The target is an archaeal nucleoside diphosphate kinase.

Target sequence: MKTLIIIKPSAVERGIIGEILSRFERQGIRISALRIINMSKKQAEKLYAVHKGKQFYNKLIEHMTSYPVVVAVLDVDFPNPDDAIKLVRKIIGVTNPLEADMGTIRGDFGLRIDRNIIHASDSVESAEYEIPIFFSKEEFVTYD

Starting minibinder: SLEDFVEKEHSLPEYVAMLQRTYDALKNVRGVPEIERLVRQAKPLLRRAARGEATAAQVKNLLIDFVVEMV

All structures and binding outcomes described here were computed, not measured.

## Candidate 1: T22→V and L26→F

On the binder's second helix, T22 grazed target F109, and L26 lay against target I105, L111 and I113. The variant was predicted to bind about as strongly as the start, which remained the working design. V22 packed against F109 and F26 kept the leucine's partners, while binder V71 lost target H51. Extra hydrophobic bulk here apparently added little.

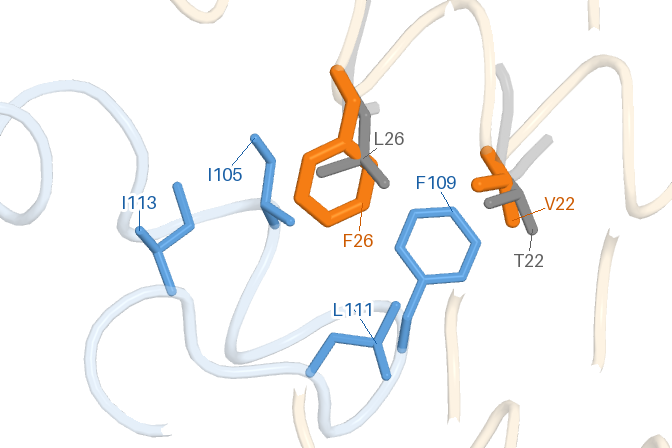
L26→F and T22→V, with old side chains in gray, new ones in orange, and target I105, F109, L111 and I113 in blue. Only one of the repeated predictions is pictured each time, with dashes for its possible hydrogen bonds; the description keeps to bonds found in a majority of the models.

## Candidate 2: L2→Q, V32→E, I64→V and V71→A

Binder L2 touched target L111, V32 brushed the surface around R14, and I64 rested on Q55 and F56. The terminal V71 met target H51 and F56 and hydrogen-bonded to K8 through its backbone. With these mutations, the predicted association deteriorated, and they were dropped. No reliable pose emerged, so blaming lost hydrophobic contact is only a guess.

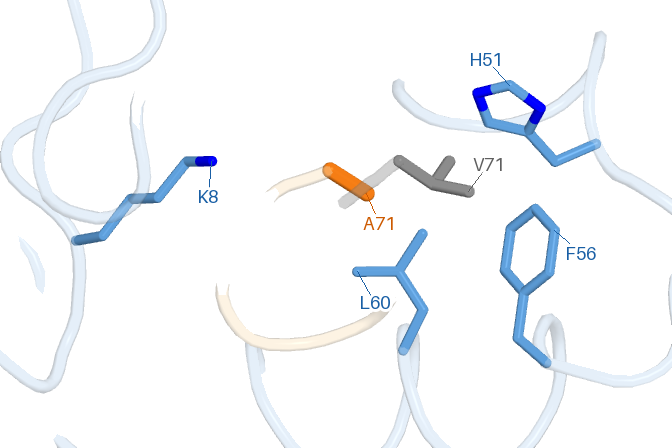
V71→A with target K8, H51, F56 and L60.

## Candidate 3: G31→E and V71→Y

The backbones of binder G31 and V71 hydrogen-bonded to target R14 and K8, respectively. With both replaced, the modelled binder held the target about as firmly, and neither mutation was kept. Y71 added target Y48, L60 and a hydrogen bond to H51. However, E31 lost the R14 bond and binder E69 lost its bond to the backbone of target N116, so gains and losses may have cancelled.

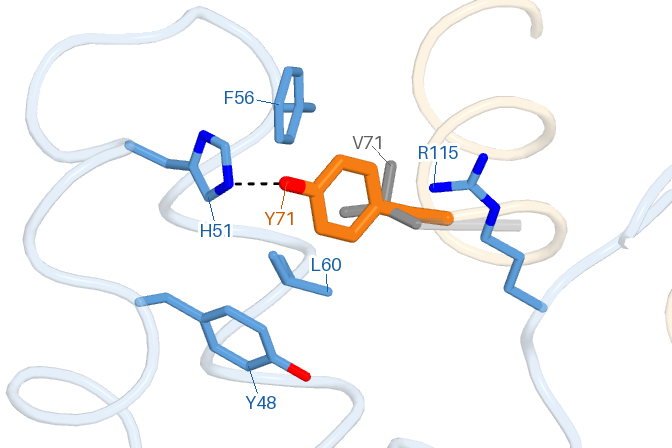
V71→Y among target Y48, H51, F56 and L60.

## Candidate 4: E34→D and M70→F

Binder E34, in helix 3, hydrogen-bonded to target S10 but sat near the negative E13. M70, in helix 4, touched target L111 and R112. This variant was predicted to bind more strongly and became the working design. F70 also reached target I113, and the backbone of binder N61 bonded to target K59. D34 lost S10 and stayed near E13, so the aromatic ring seems the likelier contributor, though it was never tested alone.

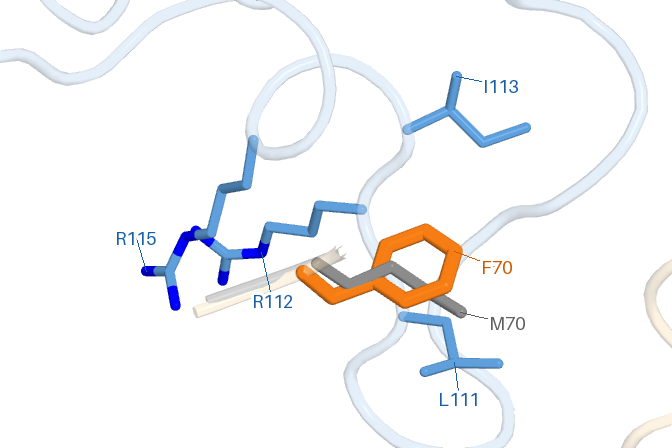
M70→F beside target L111, R112 and I113.

## Candidate 5: N28→L, V29→S, P33→E and D34→H

Binder N28 had no stable partner, V29 touched target I113, P33 lay on R14, and D34 was near E13. The computed association weakened, and the set was discarded. The binder shifted, L28 and S29 made no lasting contacts, and H34 hydrogen-bonded to target E13. E33 brought a new negative charge near E13, which, with the lost packing, may explain the decline.

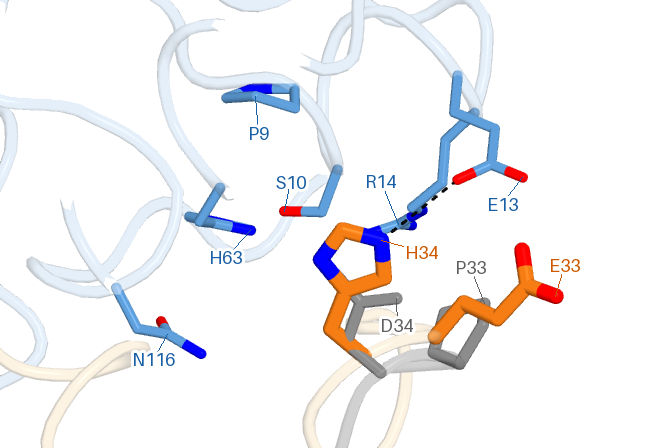
D34→H and P33→E near target P9, S10, E13 and R14.

## Candidate 6: D34→R

Binder D34 still faced the like charge of target E13. With arginine there, the modelled binder held the target far more firmly, and this became the working design. R34 formed a salt bridge with E13 and packed against target P9 and S10. Elsewhere, binder L2 gained a backbone hydrogen bond with target F109, while binder E3 lost its salt bridge to K54. Turning repulsion into attraction probably drove the gain.

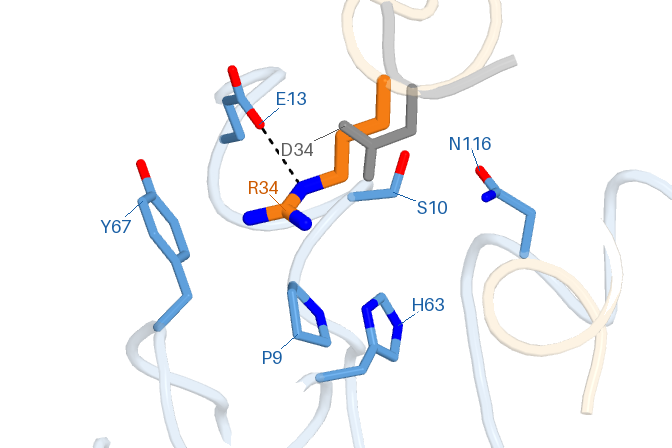
D34→R with target P9, S10 and E13.

## Candidate 7: E3→R

Binder E3, in helix 1, touched target F56 and now formed a salt bridge with R115. The variant was predicted to bind about as strongly as the working design, so E3 stayed. R3 kept the F56 contact but put a positive charge near R115. That this was tolerated suggests the salt bridge contributed little.

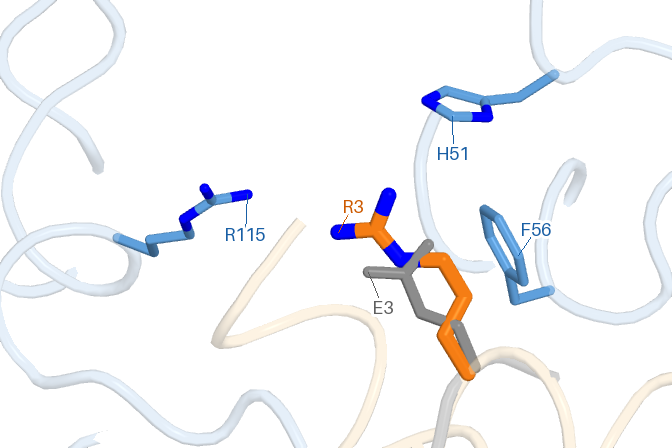
E3→R near target H51, F56 and R115.

## Candidate 8: E69→R

Binder E69 hydrogen-bonded to target N116 through both backbone and side chain. With E69→R, the predicted association deteriorated, and glutamate was retained. R69 kept the backbone bond and leaned on target H63. Losing the side-chain bond was the likely cost, since arginine cannot accept a hydrogen bond as a carboxylate does.

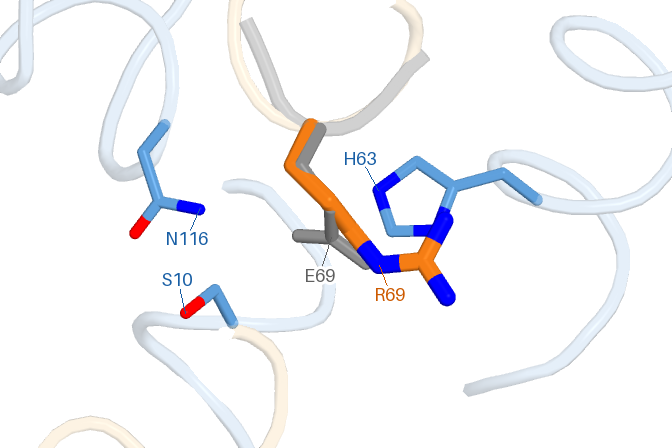
E69→R with target S10, H63 and N116.

## Candidate 9: V68→R and E69→T

Binder V68 nestled among target K59, L60 and H63, next to E69's bonds with N116. With both mutated, the binder was predicted to hold the target far less firmly, and the pair was rejected. There was no trustworthy pose to inspect. A long cation plausibly fitted poorly in a valine's space beside K59, but losing E69 could also have hurt.

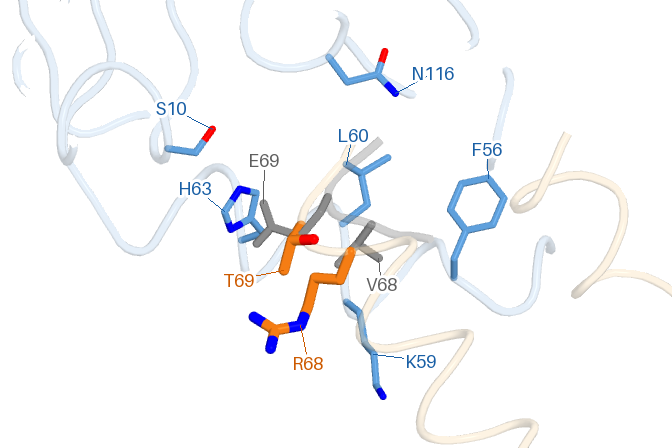
V68→R and E69→T with target K59, L60, H63 and N116.

## Candidate 10: A25→I and V32→W

Binder A25, in helix 2, touched target I105, and the loop residue V32 lay on target R14. Predicted binding was much weaker, so neither mutation was carried forward. I25 met target F109, while W32 spread across R14, I16, I113 and I117. These contacts do not explain the drop, although crowding is possible.

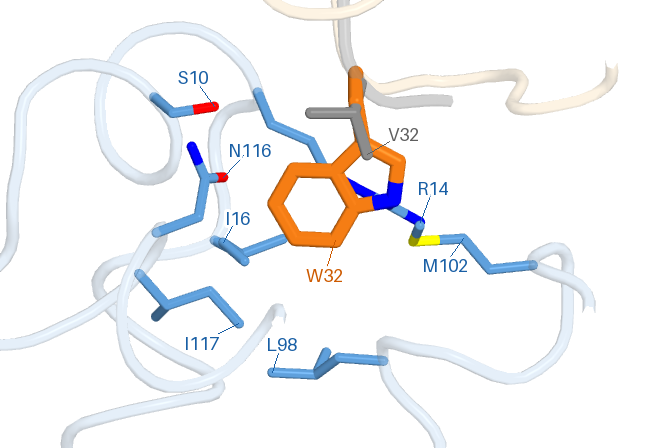
V32→W among target R14, I16, N116 and I117.

## Candidate 11: L2→M and V67→R

Binder L2 shared a backbone hydrogen bond with target F109, and V67 rested on F56. The modelled association deteriorated sharply, leaving the working design unchanged. M2 bonded to the backbone of target D108 instead and packed against F109. R67 still touched F56, but binder E7 no longer did. Placing a charge on this hydrophobic patch may have been costly, though the mutations were not separated.

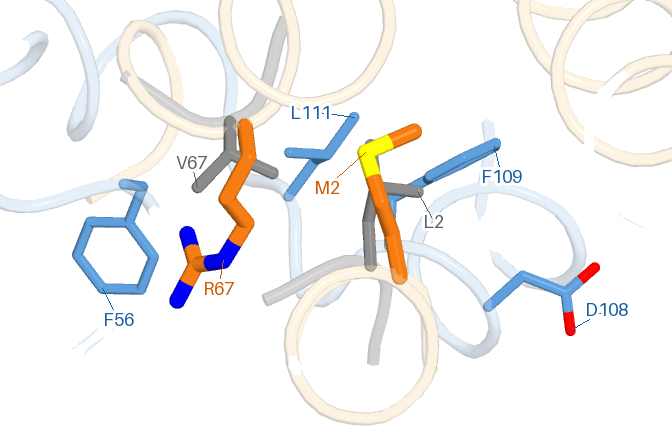
L2→M and V67→R with target F56, D108, F109 and L111.

## Candidate 12: E7→G

Binder E7 lay along target K54, Q55 and F56 and hydrogen-bonded to the Q55 backbone. With glycine, the modelled binder held the target less firmly, and the mutation was dropped. G7 only grazed Q55. The lost side-chain contacts probably mattered, and glycine may also have loosened helix 1.

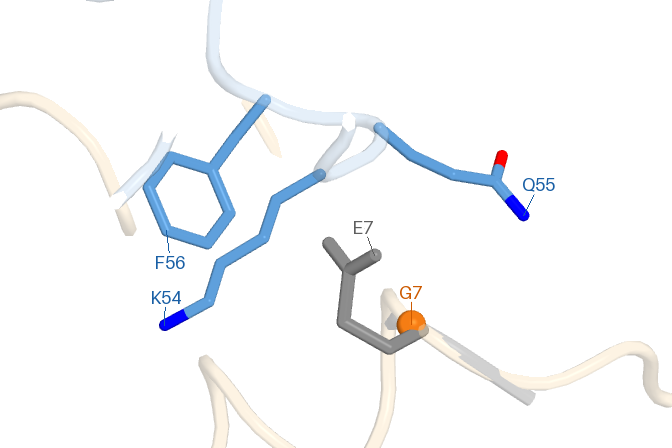
E7→G beside target K54, Q55 and F56.

## Candidate 13: S1→M and R30→W

Binder S1 skimmed target D108 and F109, while R30 had no consistent partner. The variant was predicted to bind about as strongly and was not adopted. M1 made a backbone bond with D108 and touched target F109 and G110, whereas W30 just brushed L98. Contacts from a potentially mobile terminus may be worth little.

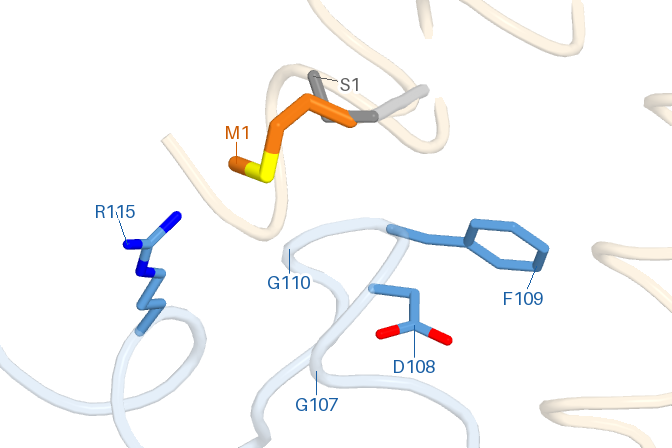
S1→M near target D108, F109 and G110.

## Candidate 14: E7→D, E9→D, R34→A and N61→D

Binder E7 contacted target K54 through F56, E9 had no regular partner, R34 paired with E13, and the N61 backbone bonded to K59. The predicted association improved, and all four mutations entered the working design. D7 hydrogen-bonded with target Q55 through both backbone and side chain, D9 also bonded to Q55, and D61 added a salt bridge to K59.

A34 gave up the E13 salt bridge and scarcely reached the target. Either the new polar contacts outweighed that loss, or much of arginine's earlier benefit had come from removing an acid. No single mutation can be credited.

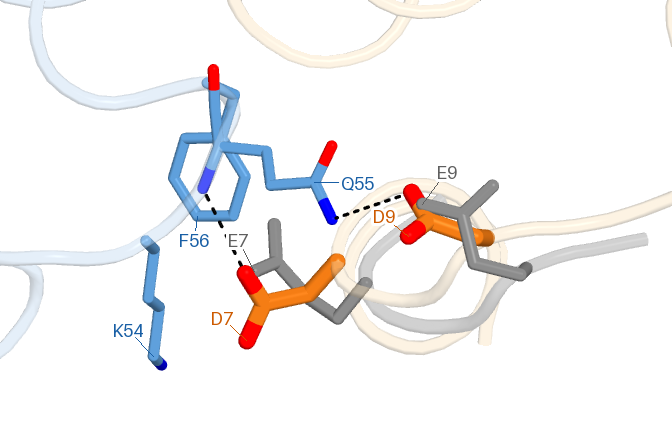
E7→D and E9→D with target K54, Q55 and F56.

## Candidate 15: K60→Q

Binder K60, in helix 4, packed against target Q55 and hydrogen-bonded to it. With glutamine, the modelled binder held the target about as firmly, so lysine stayed. Q60 preserved the hydrogen bond, suggesting that a neutral polar side chain was enough.

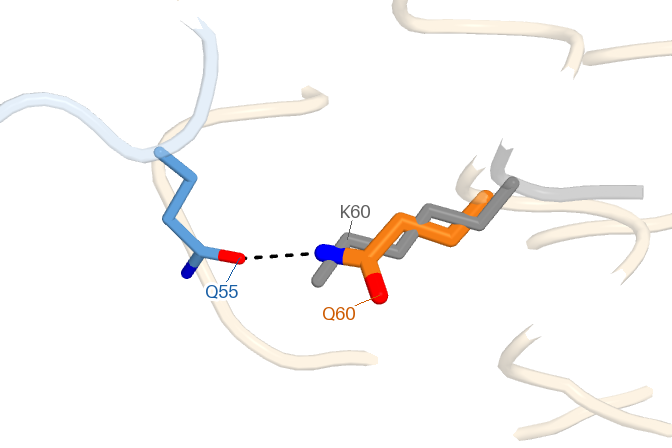
K60→Q beside target Q55.

## Candidate 16: E69→S and F70→D

Binder E69 bonded to target N116, and F70 lay against L111, R112 and N116. This variant was predicted to bind far less strongly and was discarded. S69 kept only the backbone bond. D70 touched target L111 and R115 and bonded to the R112 backbone, but binder V71 lost H51 and F56. Removing both the glutamate's bond and the aromatic ring probably unsettled the binder's C-terminal end.

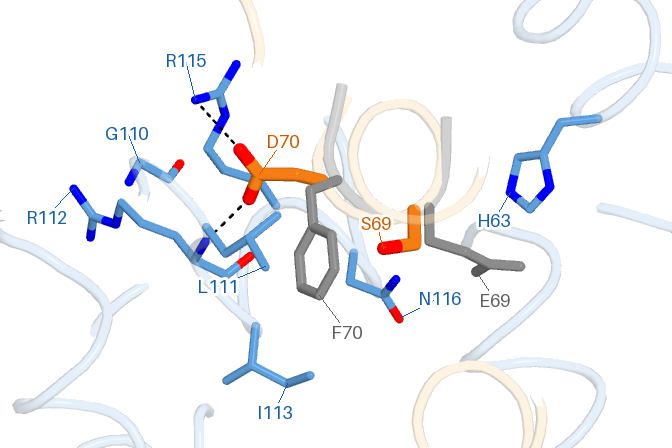
F70→D and E69→S with target L111, R112, R115 and N116.

## The final design and what the predictions favored

Candidate 14 was the best overall, with much stronger predicted binding than the start. Its net changes were E7→D, E9→D, E34→A, N61→D and M70→F.

Final sequence: SLEDFVDKDHSLPEYVAMLQRTYDALKNVRGVPAIERLVRQAKPLLRRAARGEATAAQVKDLLIDFVVEFV

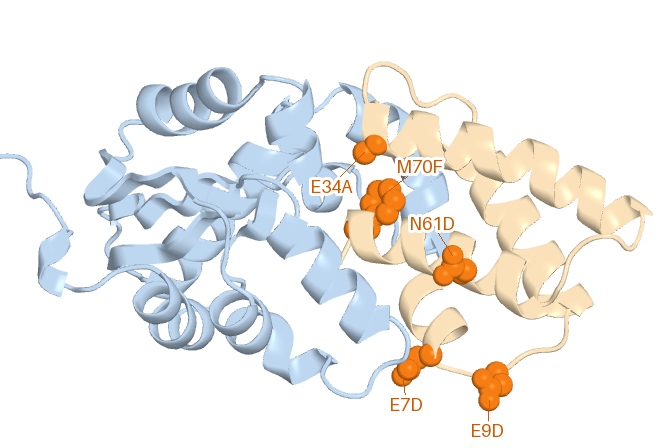
The final complex, with the target in pale blue, the binder in pale orange, and side chains that differ from the start as orange spheres.

The predictions favored a largely hydrophobic end to binder helix 4, with I64, V67, V68 and V71 covering the target surface around F56 and L60, and F70 against L111 and R112. Within that stretch, E69 supplied a hydrogen bond acceptor for target N116. Acidic side chains at binder positions 7, 9 and 61 were favored as a group near target K54, Q55 and K59. Position 34, facing target E13, appeared to do best without an acid, as either arginine or alanine.

The predictions argued against glycine at binder position 7 and arginine at 69. Arginine at 67 or 68, aspartate at 70, and bulkier residues at 25 and 32 also looked worth avoiding, although each was tested only alongside another mutation.